User: The target is late competence development protein ComFB: MIRNYIELTVEETVDDVIQKYKEKNPNTCTCARCRLDTMAIALNNLPTRYVVTNEGEIYTKVAMDLVGGRAQIVAAILNAIKIVQSNPRH

The starting minibinder is: NNMADIKKLIELRNLLQELIDKVKKDPDVDFEEIGKEAKEILDEAIKIDPSFKRFEENLRIIFSEDSLHRKDVLIYLEDLKAAVIFTIKKLENQ

Structure prediction before any mutation:
């Protein structure tokens, strides 16, 4: 199976970034729609990294050796939060 | 040359570790100063390997006052240190 590793990482990371952002911005909306909109915007601003999975197995070295990957993902999520919170759909 | 570049990158790695330690250990750390020092380190890294330019926008976003958080600062510094270490290994294998 082919999976986008960046999508998997954003899914694992987005809630923590939103929570930390809300600590400084208490009016941050955390509903399911805002969360999904945040993920979509972040993913559209990140490069893809397709990996081959076999029975759910992903090579950790490839995933974690990505150059500046976690900082880039956090930054993309932060920008996405700002966009979503300026234009909430609810 | 590779030897001088590797020596400089090792210095930058050590400076990054000092920043990481400050952020972890000092509850009163000045994140504005951390960001300035990280920028200086990043600028030196870019002189050696332009691919480090990808860290510039991430620095601005993560150290923005409205989103600044200790855990995100640590993610940034650890990622930059990892990229420096990776580049040292790349040059050693040339």
């Amino acid at each position: 199976m082919i999976r986008n590793y960046i999508e998997l990482t954003v899914e694992e990371t987005v809630d923590d970034v939103i929570q930390k952002y809300k600590e400084k911005n208490p009016n941050t909306c955390t509903c399911a729609r805002c969360r999904l909109d945040t993920m979509a915007i972040a993913l559209n601003n990140l490069p893809t990294r397709y990996v081959v999975t076999n029975e759910g197995e992903i090579y950790t070295k490839v995933a974690m050796d990505l150059v500046g990957g976690r900082a880039q993902i956090v930054a993309a999520i932060l920008n996405a939060i700002k966009i979503v919170q300026s234009n909430p759909r609810h | 040359n590779n030897m001088a570049d590797i020596k400089k990158l090792i210095e930058l790695r050590n400076l990054l570790q000092e920043l990481i330690d400050k952020v972890k250990k000092d509850p009163d750390v000045d994140f504005e100063e951390i960001g300035k020092e990280a920028k200086e380190i990043l600028d030196e890294a870019i002189k050696i390997d332009p691919s480090f330019k990808r860290f510039e926008e991430n620095l601005r976003i993560i150290f923005s006052e409205d989103s600044l958080h200790r855990k995100d600062v640590l993610i940034y510094l650890e990622d930059l240190k990892a990229a420096v270490i990776f580049t040292i290994k790349k040059l050693e294998n040339q």

Model: All structures and binding outcomes here are predictions, with no measurements behind them.

User: Binder Arg54, in helix 3, rests against target Val67. Would you expect Arg54 to Gly to help engagement?

Model: No, it is predicted to hinder engagement severely. No reliable complex emerges. Glycine removes the side chain that meets Val67 and may also destabilize the helix.

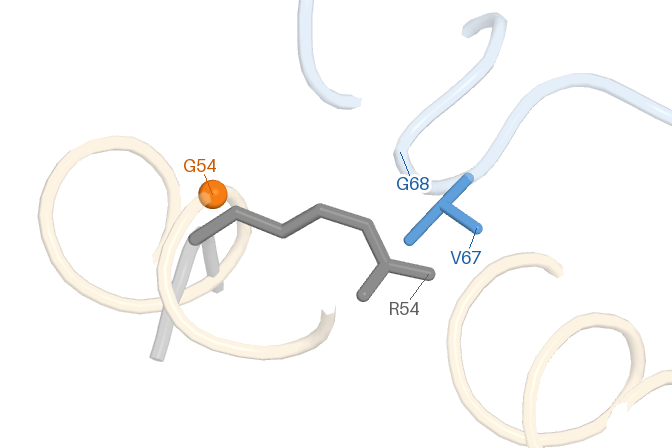
Arg54 to Gly, with the old side chain gray, the new residue orange, and target Val67 and Gly68 blue. Each close-up shows one of several predicted models, with close polar atoms joined by dashes; a bond that most other predictions lack is treated as absent in the text.

User: Binder Ile62, in helix 3, touches target Ala71 and Val74. Is the Ile62 to Trp mutant an improvement?

Model: No, a large predicted regression, with no dependable placement on the target. The indole is probably too bulky for the space isoleucine fills.

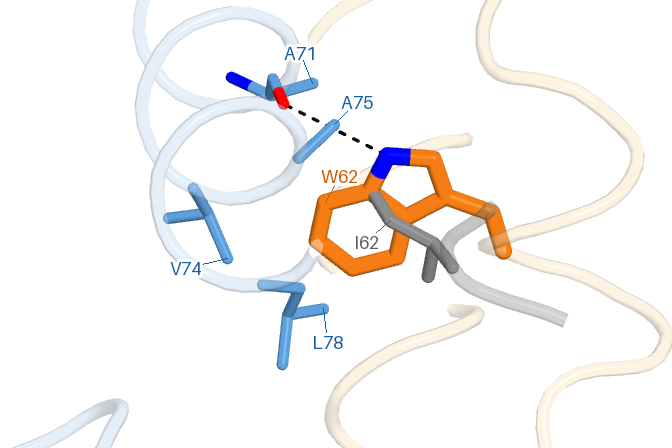
Ile62 to Trp, with target Ala71, Val74, Ala75 and Leu78.

User: Binder Asp79, in helix 4, touches target Gly68 and hydrogen-bonds to the backbone of Gly69, Arg70 and Ala71. Up, down or flat: binding after Asp79 to Leu?

Model: Far down, in the prediction, and the binding mode becomes uncertain. The carboxylate likely caps exposed backbone amides at the start of a target helix, which leucine cannot do.

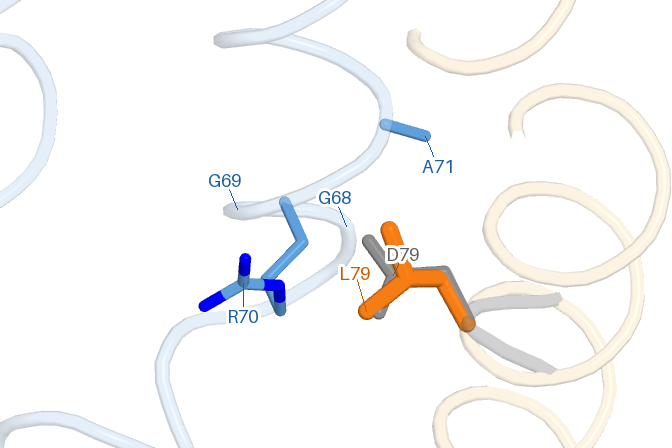
Asp79 to Leu, laid onto the baseline pose beside target Gly68 through Ala71.

User: Binder loop residue Asp66 forms a salt bridge with target Lys82 and a backbone hydrogen bond to Asn25. Does Asp66 to Tyr tighten or loosen the modelled complex?

Model: It loosens it greatly, leaving no trustworthy structure. The lost charge could matter, or the rigid ring may fit this loop poorly.

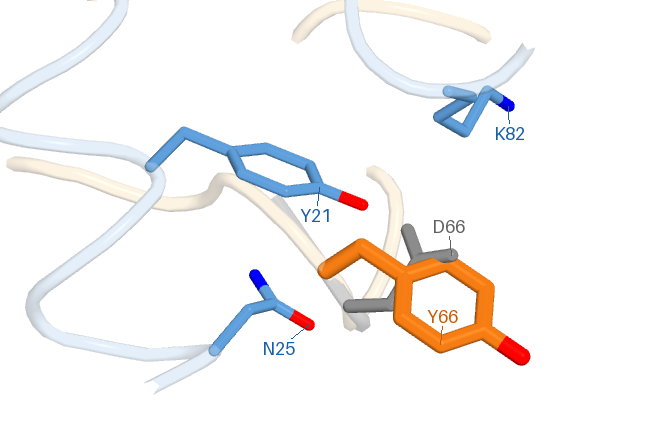
Asp66 to Tyr, with target Tyr21, Asn25 and Lys82.

User: Binder Ile75, in helix 4, lies against target Arg70 and Val74. Would Ile75 to Glu make the binder better?

Model: Probably not; it looks far worse, with no convincing predicted complex. Burying a charge against Val74 plausibly costs more than any attraction to Arg70 repays.

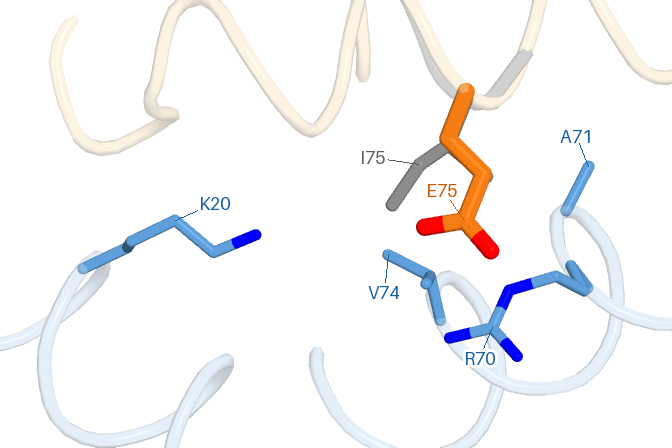
Ile75 to Glu, laid onto the baseline pose near target Arg70 and Val74.

User: Would you expect Asp79 to Ser to help, at the binder position bonded to the target's Gly69 to Ala71 backbone?

Model: No, engagement is expected to suffer badly, and the binder has no clear placement. Serine can hydrogen-bond, but probably lacks the reach and charge this site favors.

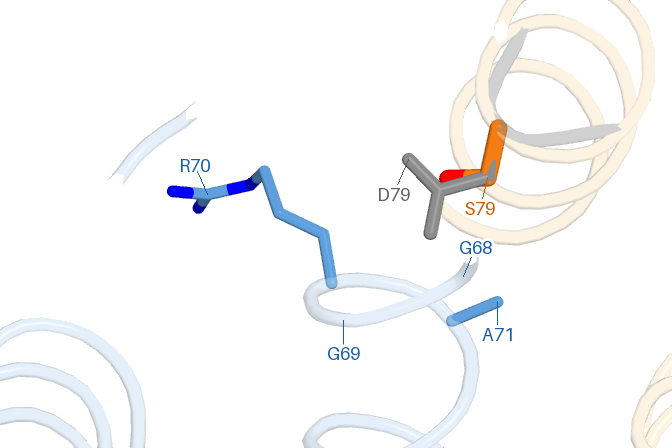
Asp79 to Ser, superimposed on the baseline pose beside target Gly68 through Ala71.

User: Back at the binder's contact with target Val67, does Arg54 to Ala improve binding?

Model: No, it is a steep computed regression, without a reliable arrangement. Alanine suits helices, so glycine's flexibility alone seems not to explain the earlier loss.

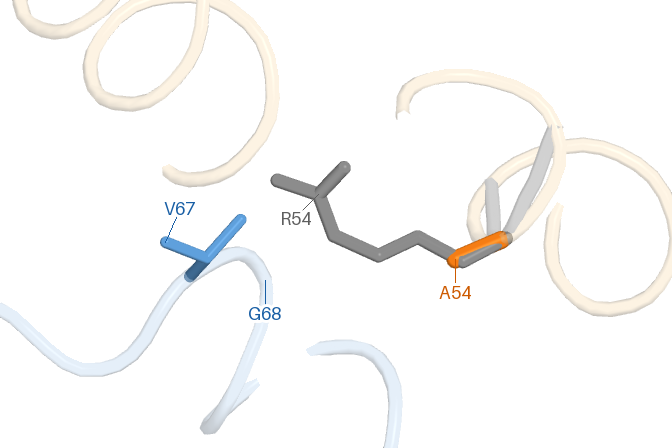
Arg54 to Ala, laid onto the baseline pose near target Val67 and Gly68.

User: Binder Asn58, in helix 3, touches target Gln72 and Ala75. Up, down or flat after Asn58 to His?

Model: Flat, as predicted, so the baseline stays. Histidine keeps Gln72 and trades Ala75 for target Ala71, apparently an even exchange. Binder Lys71 also sits near the like charge of target Lys20.

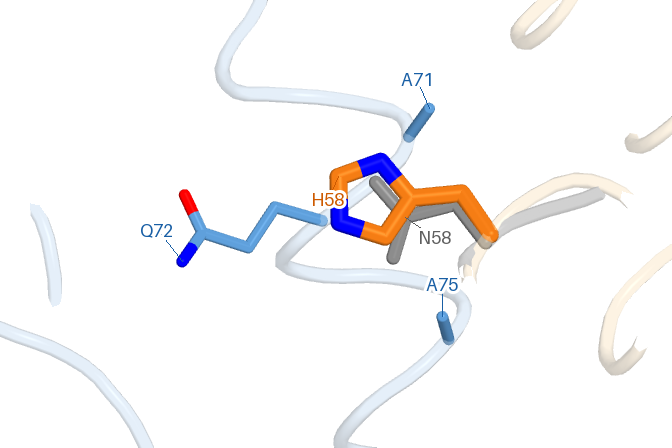
Asn58 to His, with target Ala71, Gln72 and Ala75.

User: Does binder Arg54 to Val, again opposite target Val67, tighten or loosen the modelled complex?

Model: It loosens it sharply, and no credible docking remains. A short hydrophobic group seems no substitute for arginine's length or polar tip.

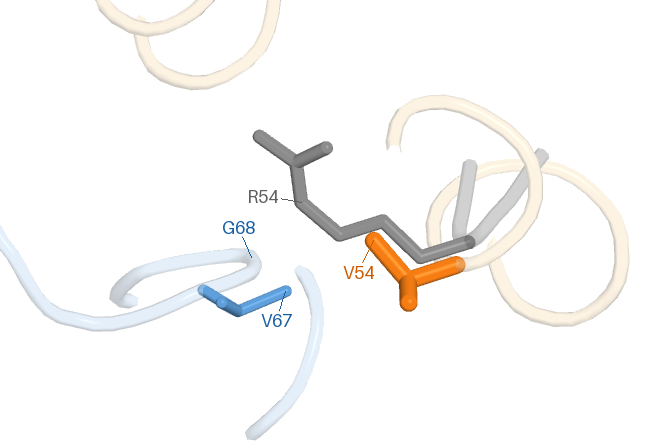
Arg54 to Val, with target Val67 and Gly68.

User: Binder Ile61, in helix 3, contacts target Ala75, Leu78 and Asn79. Would Ile61 to Leu be better?

Model: Probably not; predicted binding is far worse, and its geometry uncertain. The two residues are isomers, so the position of the branch may matter here.

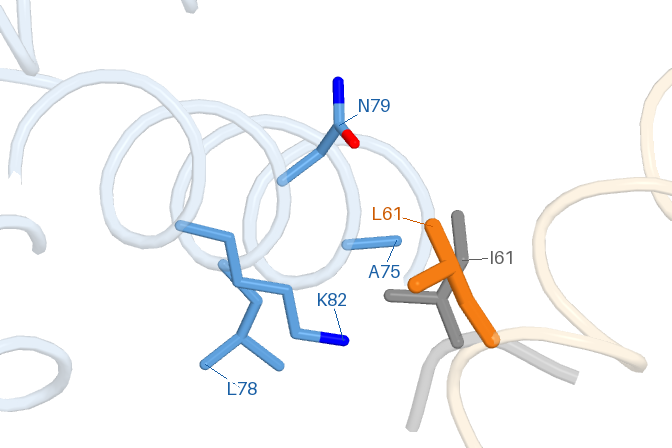
Ile61 to Leu, with target Ala75, Leu78, Asn79 and Lys82.

User: Binder Phe86, in helix 4, has no consistent target contact. Would you expect Phe86 to Tyr to help?

Model: No, predicted engagement seems unaffected. Tyrosine reaches target Met64 and Val67, but these contacts apparently add little. The starting design remains the baseline.

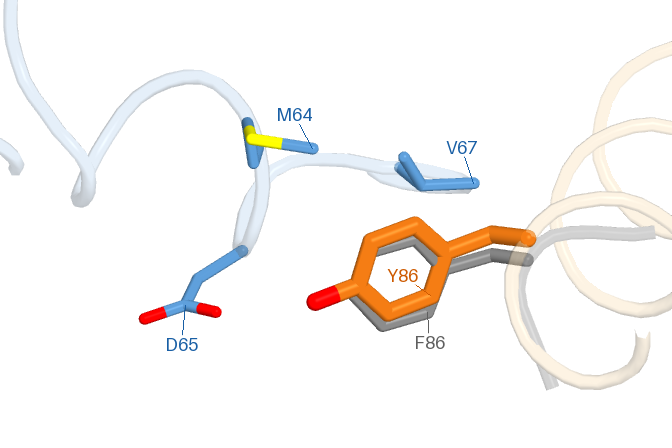
Phe86 to Tyr, with target Met64, Asp65 and Val67.

User: Returning to binder Asn58, against target Gln72 and Ala75, is Asn58 to Trp an improvement?

Model: Yes, a large predicted improvement, and this mutant becomes the baseline. Tryptophan keeps both contacts and adds target Gly68 and Ala71. Such small residues probably leave a shallow surface that the broad indole covers better than asparagine or histidine.

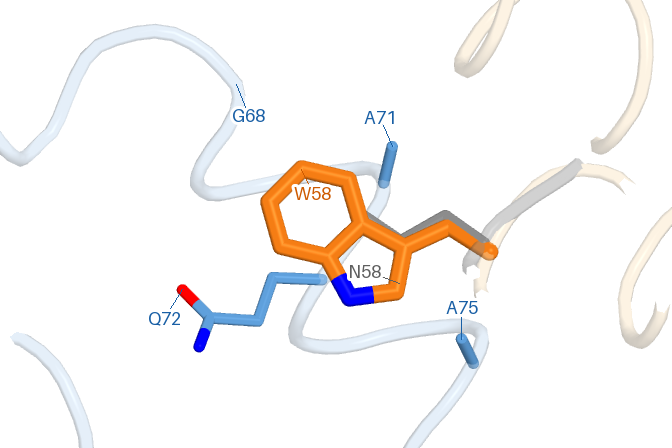
Asn58 to Trp, with target Gly68, Ala71, Gln72 and Ala75.

User: Binder Ala82, in helix 4, only grazes target Val67. Up, down or flat after Ala82 to Tyr?

Model: Flat in the model, so alanine stays. Tyrosine also just brushes Val67, suggesting that little extra surface is buried. Binder Lys71 and Asp72 gain contact with target Lys20, without evident benefit.

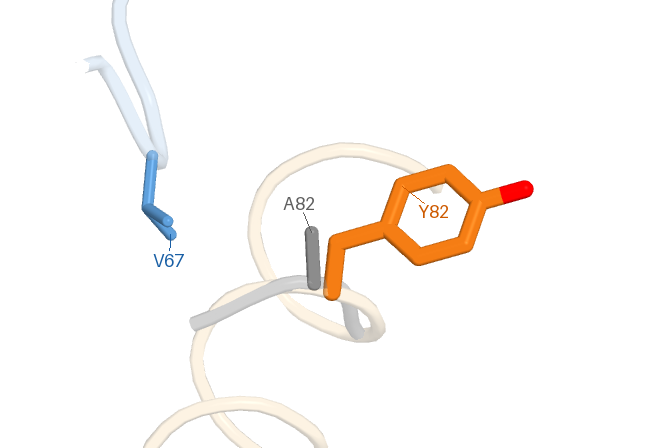
Ala82 to Tyr, with target Val67.

User: In this baseline, binder Asp79 touches target Gly68 and bonds to the backbone of Arg70 and Ala71. Does Asp79 to Val tighten or loosen the complex?

Model: It loosens the modelled complex drastically, leaving no dependable fit. Like leucine, valine has no side-chain acceptor for those hydrogen bonds, which likely explains the loss.

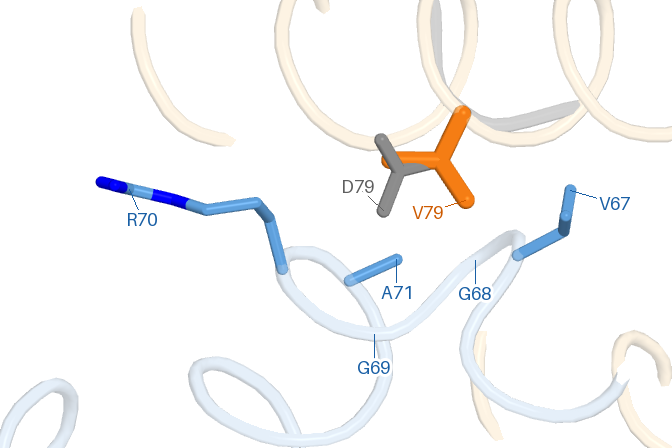
Asp79 to Val, laid onto the baseline pose beside target Val67 through Ala71.

User: Would Asp79 to Glu, facing that same target backbone, make the binder better?

Model: Probably not; predicted binding looks unchanged, and aspartate stays. Glutamate bonds to the backbone of target Gly68, Gly69 and Arg70. Binder Asp72 gains contact with target Lys20, while binder Ile75 loses target Ala71. Keeping the carboxylate appears to be what counts.

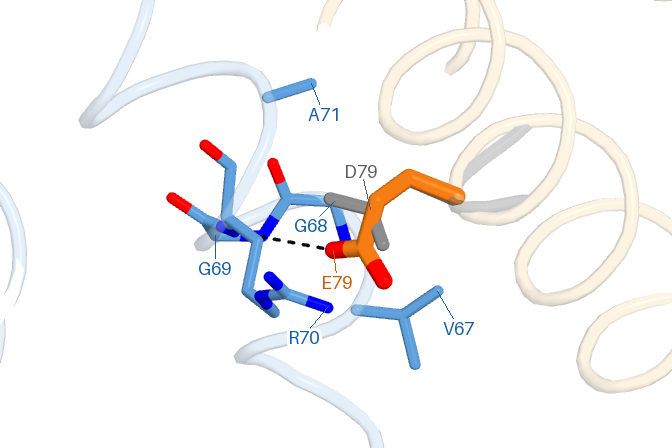
Asp79 to Glu, with target Val67 through Ala71.

User: With Trp58 present, binder Phe86 touches target Met64 and Val67. Would you expect Phe86 to Tyr to help now?

Model: No, computed engagement again seems unaffected, so phenylalanine stays. Tyrosine keeps Val67 but loses Met64, suggesting that this contact matters little.

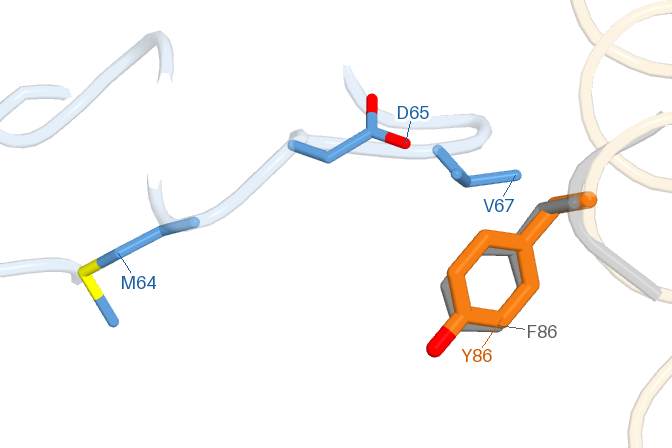
Phe86 to Tyr, with target Met64, Asp65 and Val67.

User: Binder Asp72, in helix 4, forms a salt bridge with target Lys20 and touches Val74. Does Asp72 to Phe improve binding?

Model: Yes, a predicted improvement, and it joins Trp58 in the baseline. The ring nestles against target Val17, Lys20, Val74 and Leu78, and covering this largely nonpolar patch probably outweighs the lost salt bridge.

Nearby shifts may contribute. Binder Ser64 and Ser67 gain hydrogen bonds to target Lys82, and binder Lys71 forms a salt bridge with target Asp16. Binder Ser67 leaves target Tyr21, and binder Leu68 loses its backbone bond to target Lys24.

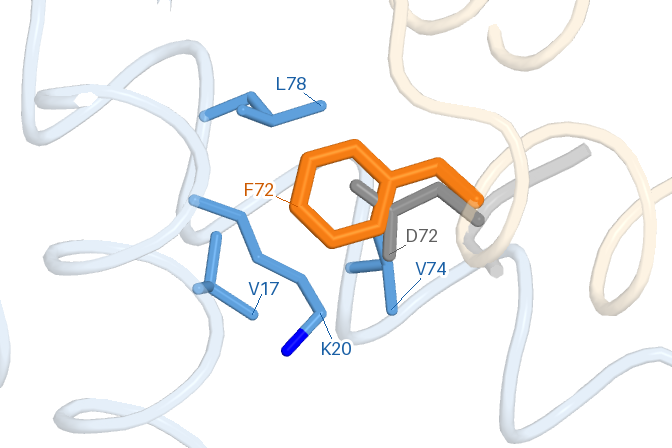
Asp72 to Phe, with target Val17, Lys20, Val74 and Leu78.

User: Binder Asp66 still pairs with target Lys82 and bonds through its backbone to Asn25. Up, down or flat after Asp66 to Arg?

Model: Flat, by prediction, so aspartate stays. Arginine loses the salt bridge, keeps the backbone bond, and adds hydrogen bonds to target Tyr21 and Asn25, which may compensate. Negative charge seems dispensable here, though the tyrosine replacement had a different baseline, which limits the comparison.

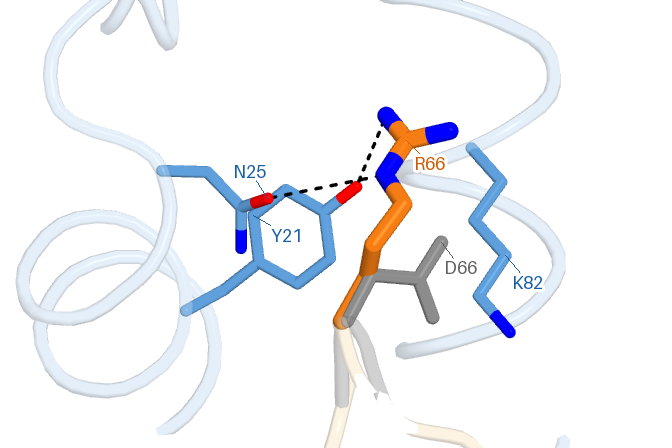
Asp66 to Arg, with target Tyr21, Asn25 and Lys82.

User: Which design ranks best overall?

Model: The one carrying Asn58 to Trp and Asp72 to Phe, which has a confidently modelled interface and is predicted to bind far better than the start.

Its sequence is: NNMADIKKLIELRNLLQELIDKVKKDPDVDFEEIGKEAKEILDEAIKIDPSFKRFEEWLRIIFSEDSLHRKFVLIYLEDLKAAVIFTIKKLENQ

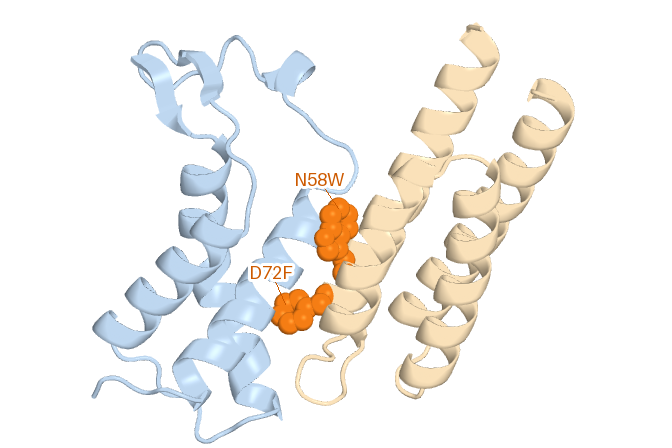
The final complex, with the target pale blue, the binder pale orange, and binder Trp58 and Phe72 as orange spheres.

User: What does this target want from a binder?

Model: The predictions favor a broad aromatic at binder position 58, over target Gly68, Ala71, Gln72 and Ala75, and a hydrophobic ring at 72, against target Val17, Lys20, Val74 and Leu78. They favor keeping the binder's isoleucines at 61, 62 and 75, its arginine at 54 beside target Val67, and a carboxylate at 79 to meet the target backbone. Binder position 66 accepts aspartate or, in the final design, arginine, while tyrosine at 82 or 86 offers no gain.

They disfavor short side chains at binder position 54, uncharged replacements at 79, tryptophan at 62, tyrosine at 66, a negative charge at 75, and even the small change to leucine at 61.